# Fitting a nanobody to a Pediococcus reductase

The surface covered by this nanobody lay near the N-terminus of a reductase from Pediococcus. Helices formed one side of the site, and strand and loop residues from further along the chain formed the other, giving a mixture of hydrophobic, polar and charged groups.

Target sequence: MLIRYSESNRKVTMGILSFMDGLSNMELINKTIDIFSENDNKLIYLQKNNDQFIGVALVIIDNNCVILDRMAFIPNENTVYNQNDILRSLQSIYPHKRLMGSLKTASVLERFEMSQNHEE

Starting nanobody: EVQLVESGGGLVQPGRSLTLSCAASGFTVSTVLMGWYRQAPGKQRELVAAIYGGGTKYADSVKGRFTISRDNAKNSIYLQMNSLRPEDTALYYCAAFELTGGGYEYWGQGTQVTVSS

The helical side included target Lys11, Val12, Gly15, Phe19 and Met26, with Gln52, Phe53 and the loop from Ile74 to Glu77 alongside. Numbering runs sequentially along each chain and follows no antibody scheme.

All structures and outcomes described here came from computation, and none was measured. Each mutant was built on and compared with the reference, meaning the best design up to that point. The first reference was the starting nanobody, which could not be placed on the target with confidence.

## 1. E98Y

Replacing Glu98 in the binder's CDR3 with tyrosine left the ranking about the same, and the mutation was not kept. Tyr98 only grazed target Val12, so the new ring added little to the interface. The starting design offered no reliable contacts for comparison.

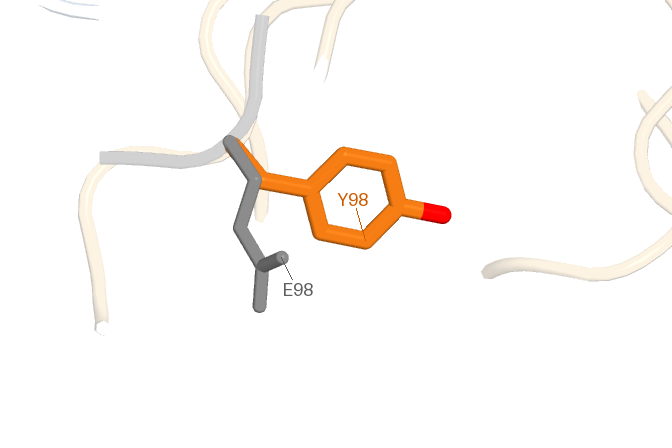
E98Y is shown with the old side chain in gray and the new one in orange; target residues, blue in other close-ups, are too distant to be drawn. Only one of the repeated predictions is pictured each time, with dashes for its possible hydrogen bonds; some don't hold up in repeat predictions, and the text doesn't count them.

## 2. G55A

The CDR2 mutation G55A ranked lower than the reference and was dropped. Neither version had a dependable pose, so contacts could not explain the difference.

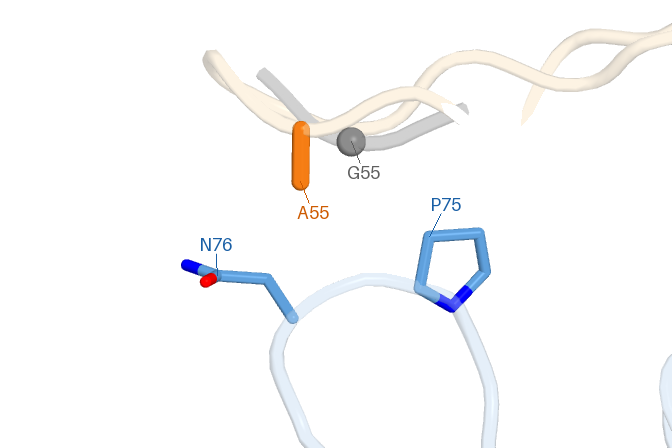
G55A is shown with target Pro75 and Asn76.

## 3. G55R/E105R

With arginines at both CDR2 position 55 and CDR3 position 105, the nanobody underperformed in silico. The pair added considerable positive charge, but its placement on the target remained uncertain and neither mutation could be singled out. The starting design stayed the reference.

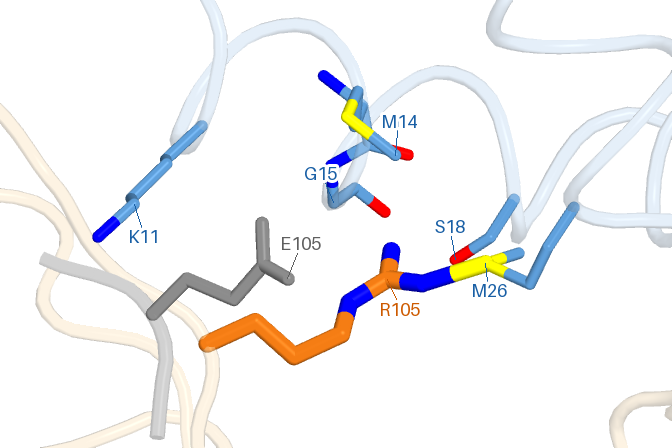
E105R is shown with target Lys11, Met14, Gly15, Ser18 and Met26.

## 4. F97L

F97L, in CDR3, was predicted to strengthen binding greatly and became the new reference. Where the Phe97 design had lacked a settled pose, Leu97 rested against target Val12 and Gly15.

A glycine in a helix leaves a shallow patch that a partner's side chain can cover. Leucine is hydrophobic like phenylalanine but smaller, and it probably fitted this patch where a rigid ring could not.

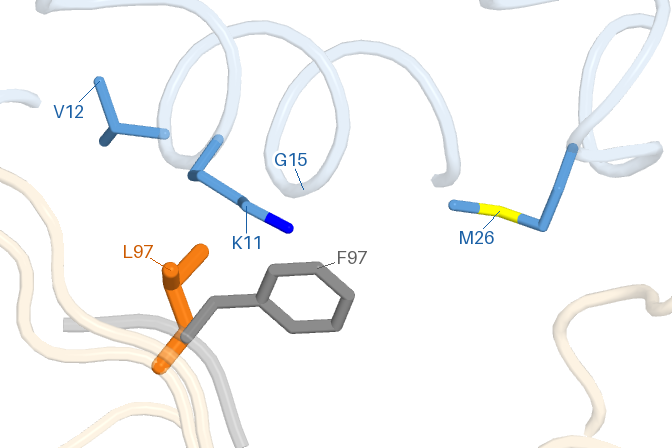
F97L is shown with target Lys11, Val12, Gly15 and Met26.

## 5. G103E

Putting glutamate in place of CDR3 Gly103 gave a mutant that scored far below the reference, and it was discarded. The glycine had made only glancing contact with target Lys11 and Val12, yet without it the nanobody could no longer be placed reliably. There may have been no room for the side chain, or the loop may have needed a backbone shape that glycine adopts most easily.

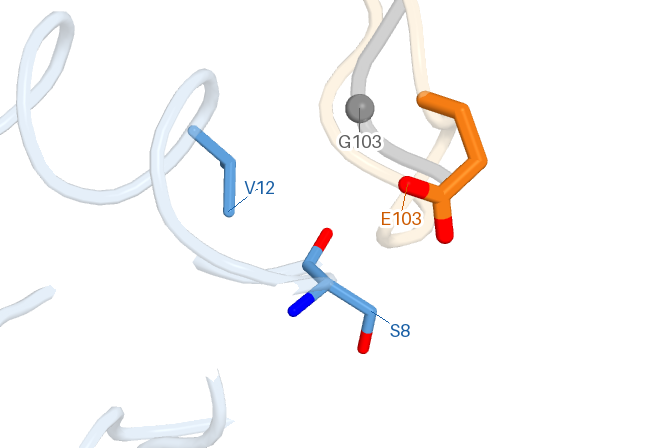
G103E is laid onto the earlier design's pose, with target Ser8 and Val12.

## 6. E105W

The CDR3 mutant E105W outperformed the reference in silico and was carried forward. Glu105 had lain against target Lys11 and formed a salt bridge with it. Trp105 gave up that charge pair but kept the packing, and it also reached target Met14, Gly15 and Met26.

Flexible methionine side chains mould well to aromatic rings. Covering this broad hydrophobic patch was apparently worth more than the salt bridge it displaced.

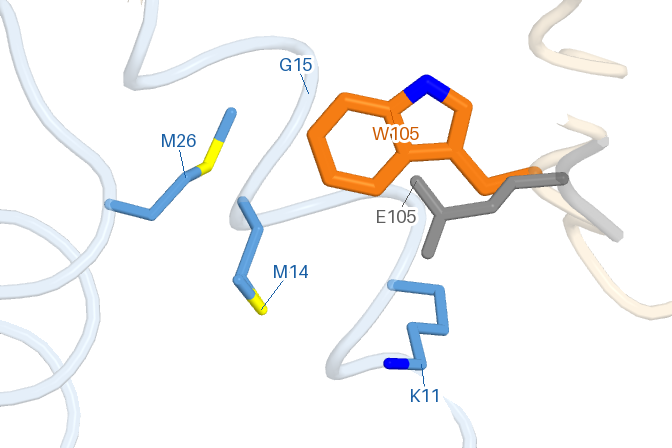
E105W is shown with target Lys11, Met14, Gly15 and Met26.

## 7. K57H

Changing CDR2 Lys57 to histidine made no clear difference to predicted binding, so lysine stayed. Both side chains leaned on target Phe19, but only lysine formed a salt bridge with target Asp21. Losing it at no evident cost suggested that the bridge contributed little, as is often true where water competes for the charges.

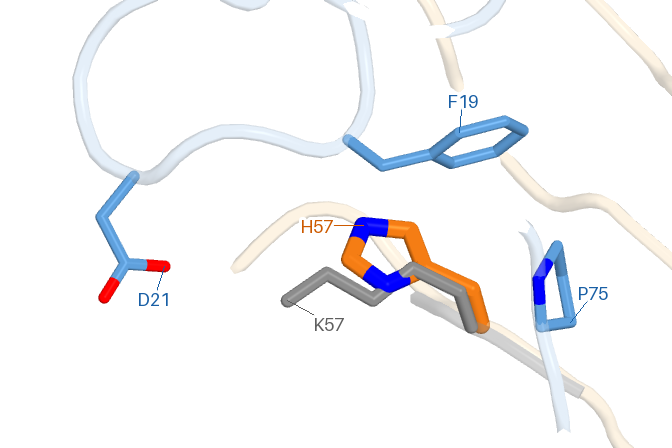
K57H is shown with target Phe19, Asp21 and Pro75.

## 8. L97Y/T100N

Together, the CDR3 mutations L97Y and T100N were predicted to weaken binding, and neither was kept. Tyr97 still covered target Gly15 but lost leucine's contact with Val12. Asn100 only brushed target Asp51 and Gln52, whereas Thr100 had sat firmly against Gln52. A new contact between binder Leu33 and target Pro75 did not make up the difference.

The result agreed with the idea that position 97 suited leucine better than an aromatic ring, although T100N could also have been responsible.

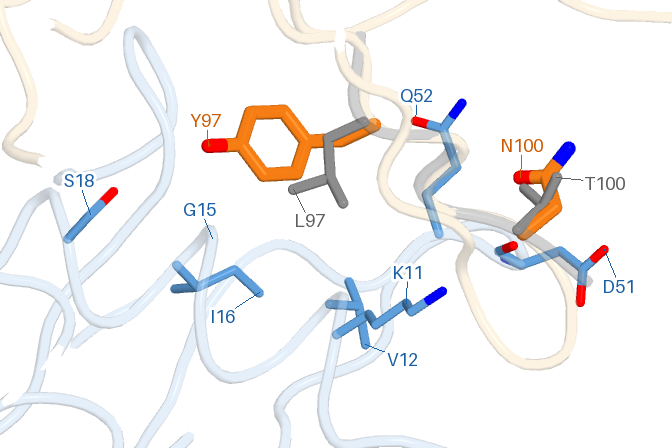
L97Y/T100N is shown with target residues including Val12, Gly15, Asp51 and Gln52.

## 9. W105R

Arginine in place of the binder's Trp105 ranked far lower, and the tryptophan was retained. Its ring had spanned target Lys11, Met14, Gly15 and Met26, while Arg105 found no lasting contact. Elsewhere, binder Leu97 lost target Val12 and binder Lys57 lost its salt bridge to Asp21, although binder Leu99 gained packing against Gln52.

A positive side chain was probably a poor match for a methionine-rich patch bordered by lysine. The more distant losses hinted that Trp105 also helped hold the nanobody in position.

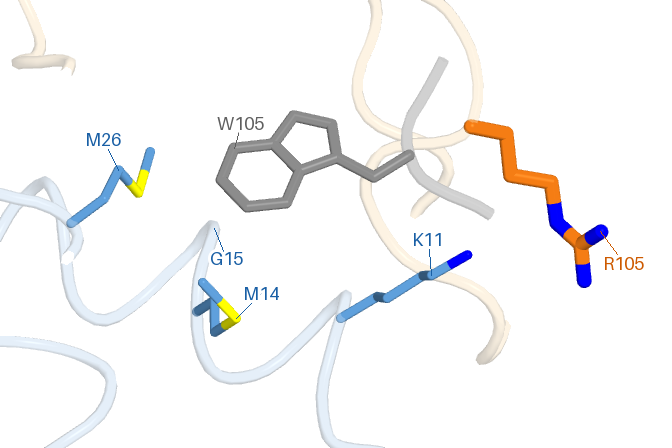
W105R is shown with target Lys11, Met14, Gly15 and Met26.

## 10. T56L

The CDR2 mutant T56L scored level with the reference and was not adopted. Threonine and leucine each just skimmed target Pro75, so the larger, more hydrophobic side chain seemed to find nothing extra to bury.

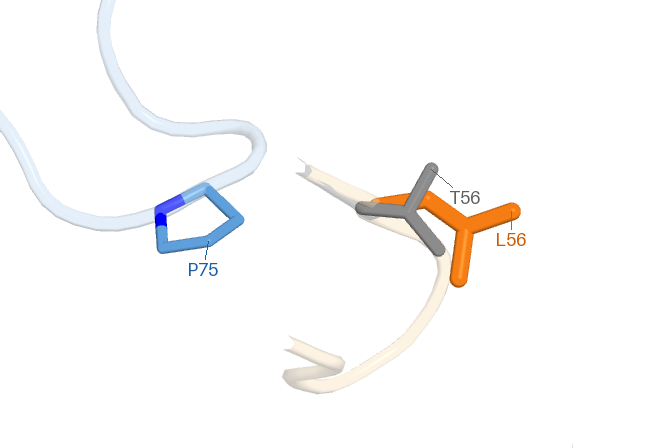
T56L is shown with target Pro75.

## 11. Y52F

Y52F, which removed a hydroxyl from CDR2, ranked about even with the reference. Tyr52 had hydrogen-bonded to target Gln52 and lain against Ile74 and Pro75, and of these Phe52 kept only Ile74. Meanwhile, binder Leu33 picked up target Pro75, and binder Gly103 formed a backbone-to-backbone hydrogen bond with target Val12. Either the gains offset the losses or the hydroxyl mattered little. Tyrosine remained in place.

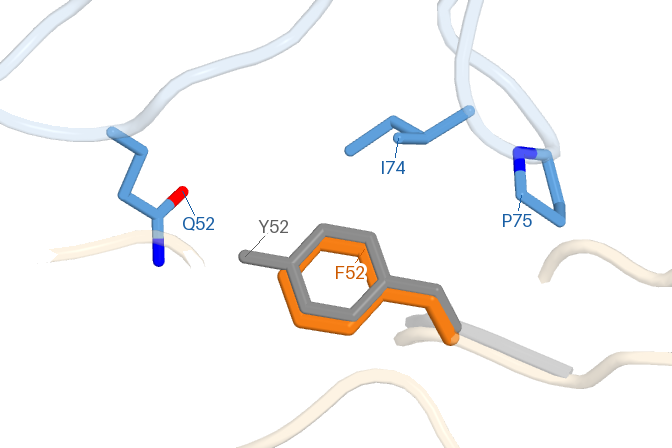
Y52F is shown with target Gln52, Ile74 and Pro75.

## 12. G102P

With proline replacing Gly102 in CDR3, the mutant scored above the reference and succeeded it. Glycine had only grazed target Ser8, while proline made similarly light contact with Ser8, Asn9, Val12 and Phe53. Binder Gly103 also gained a backbone hydrogen bond with target Val12, and binder Leu33 settled against target Pro75.

Those last two contacts had appeared with Y52F without lifting the ranking, so they were unlikely to be the whole explanation. Proline restricts the backbone, and it may have held CDR3 in a shape suited to the helix.

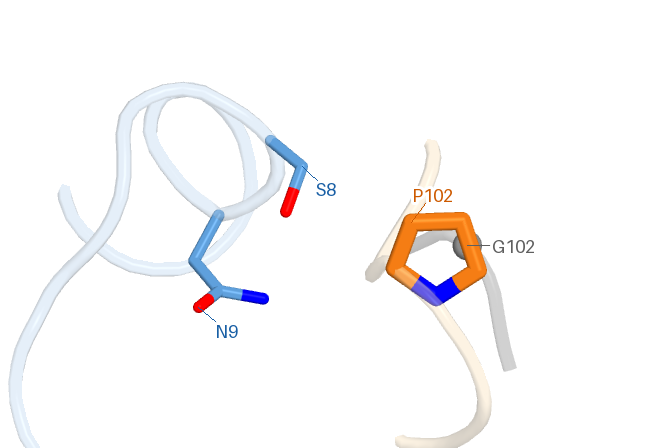
G102P is shown with target Ser8 and Asn9.

## 13. L33V/Y104E

Combining L33V in CDR1 with Y104E in CDR3 produced a mutant that ranked far higher, and both mutations were carried forward. Val33 met the same target residues as Leu33 had: Phe19, Ile74 and Pro75. Tyr104 had made no consistent contact, whereas Glu104 lay along target Lys11 and formed a salt bridge with it.

The surrounding interface shifted too. Binder Tyr52, Leu97 and Leu99 gained packing against target Pro75, Phe19 and Gln52, respectively. Binder Thr100 lost its packing against Gln52, and Gly103 lost its hydrogen bond to Val12.

The salt bridge was an appealing explanation, since Lys11 again had an acidic partner while position 105 kept its tryptophan. However, the shorter valine could also have let the surfaces fit more closely, and neither mutation was tested alone.

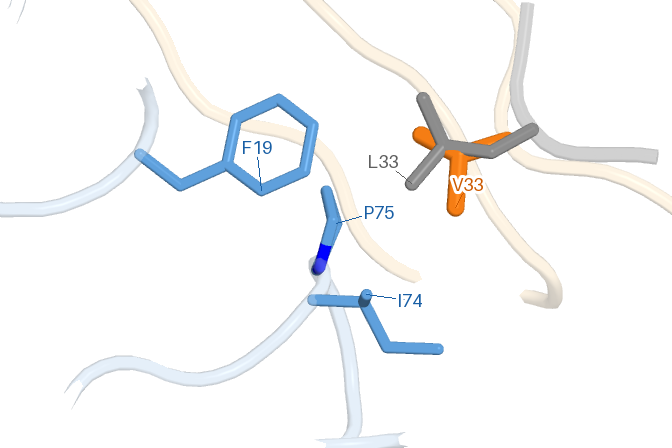
L33V is shown with target Phe19, Ile74 and Pro75.

## 14. G55S

Predicted binding was essentially unchanged by G55S in CDR2, so glycine stayed. Gly55 had been barely within reach of target Pro75 and Asn76. Ser55 pressed against both and hydrogen-bonded to Asn76. The extra contacts brought no evident benefit, perhaps because the new bond merely replaced one to water.

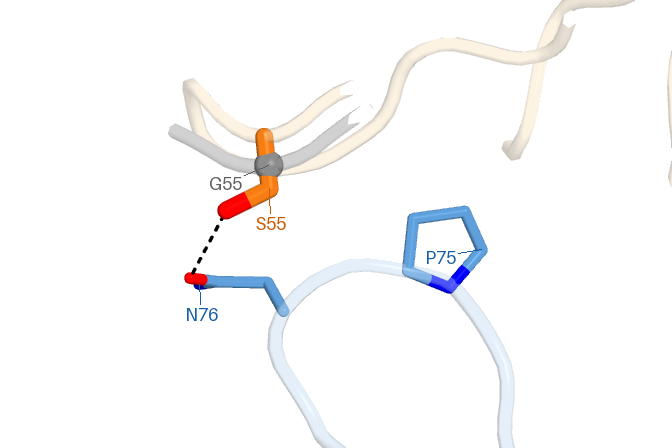
G55S is shown with target Pro75 and Asn76.

## 15. P102L/W105L

Leucines at CDR3 positions 102 and 105 underperformed by a wide margin in silico and were rejected. In the reference, Pro102 sat against target Ser8 and made a backbone hydrogen bond to Asn9, while Trp105 covered target Met14, Gly15 and Met26. The mutant had no trustworthy pose.

Hydrophobic character alone was evidently not enough across these two positions. Leucine has neither proline's rigidity nor tryptophan's broad face, and either loss, or both, could have caused the fall.

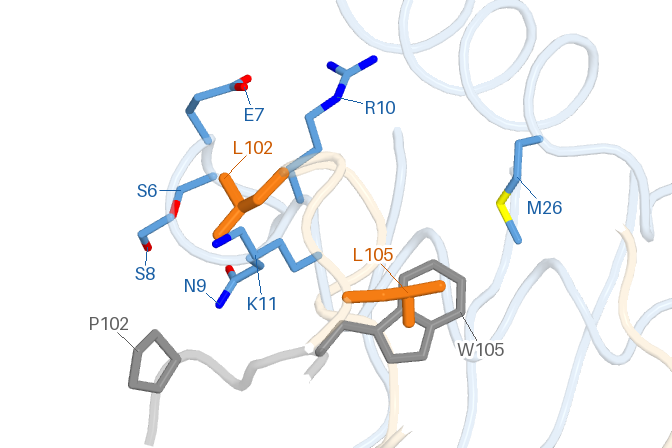
P102L/W105L is laid onto the earlier design's pose, with target residues including Ser8, Asn9, Lys11 and Met26.

## 16. E98R

Reversing the charge at CDR3 position 98 with E98R scored neither clearly above nor below the reference, which stayed as it was. Both glutamate and arginine only brushed target Val12. Taken with E98Y, this suggested that the side chain played little part in the interface, despite being next to Leu97.

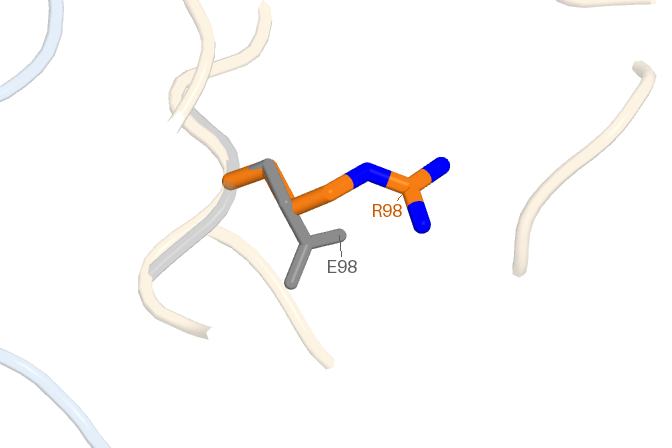
E98R is shown with no target residue close enough to be drawn.

## 17. K57E/G103K

K57E in CDR2, paired with G103K in CDR3, was predicted to weaken binding sharply, and the pair was dropped. Lys57 had formed a salt bridge with target Asp21, and Gly103 had lightly touched target Val12 and Phe53. The mutant could not be positioned with any confidence.

Glu57 may have been repelled by Asp21, a harsher change than simply losing the bridge in K57H. Lys103 may have disturbed the loop, as the oppositely charged Glu103 seemed to do. The two effects could not be separated.

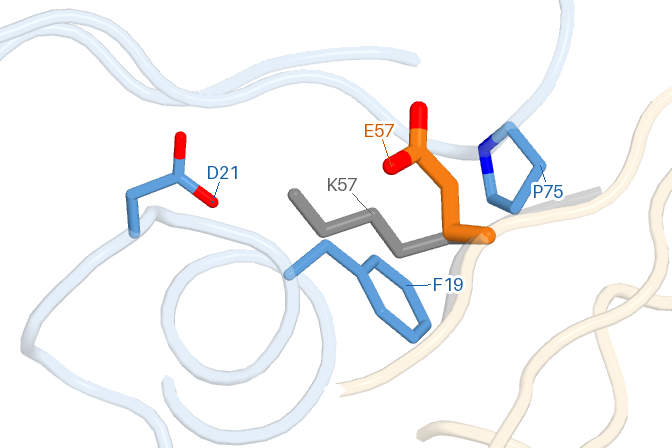
K57E is laid onto the earlier design's pose, with target Phe19, Asp21 and Pro75.

## 18. T31S

T31S in CDR1 ranked alongside the reference and was not kept. Threonine and serine each made only marginal contact with target Gln52, so the missing methyl group appeared to matter little.

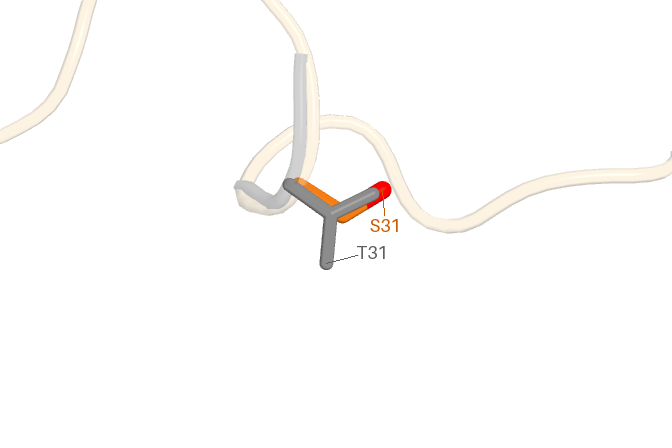
T31S is shown with no target residue near enough to be drawn.

## The highest-ranked design

The best design overall was mutant 13, which carried L33V/F97L/G102P/Y104E/E105W relative to the start. It ranked far higher than the starting nanobody and had a confidently predicted interface.

Final nanobody: EVQLVESGGGLVQPGRSLTLSCAASGFTVSTVVMGWYRQAPGKQRELVAAIYGGGTKYADSVKGRFTISRDNAKNSIYLQMNSLRPEDTALYYCAALELTGPGEWYWGQGTQVTVSS

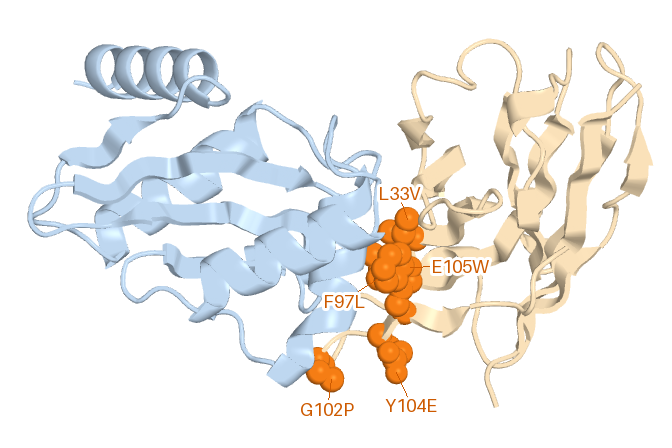
The whole final complex is shown with the target in pale blue, the binder in pale orange and the side chains that differ from the start as orange spheres.

## What this target wants from a binder

The predictions favored a CDR3 fitted closely to the target's helical face. The clearest preferences were leucine at binder position 97, over target Val12, Gly15 and Phe19; a broad tryptophan ring at 105, over Met14, Gly15 and Met26; and proline at 102, beside Ser8 and Asn9. Glutamate at 104, paired with target Lys11, was favored in combination with a compact valine at 33, against target Phe19, Ile74 and Pro75.

Unchanged binder residues completed the modelled interface. Tyr52 lay against target Ile74 and Pro75, and phenylalanine served about as well. Lys57 paired with target Asp21 but could give way to histidine. Leu99 met target Gln52 and Ile74 and formed a backbone hydrogen bond with Phe53, while binder Leu47 and Ala50 covered target Phe19. In the framework, Tyr37 contacted target Ser18 and Met26, Gln44 met Asn25 and Glu27, and the Arg45 backbone hydrogen-bonded to that of Met26. Of these supporting positions, only 52 and 57 were varied.

The predictions argued against phenylalanine at binder position 97, arginine at 105 and glutamate in place of Gly103. Double mutants also cast doubt on tyrosine at 97, asparagine at 100, leucines at 102 and 105, lysine at 103 and an acid facing target Asp21. The changes tried at peripheral positions 31, 55, 56 and 98 brought no gain. Overall, the predictions favored hydrophobic side chains sized to the patch around target Gly15, on a loop that kept proline at 102 and glycine at 103.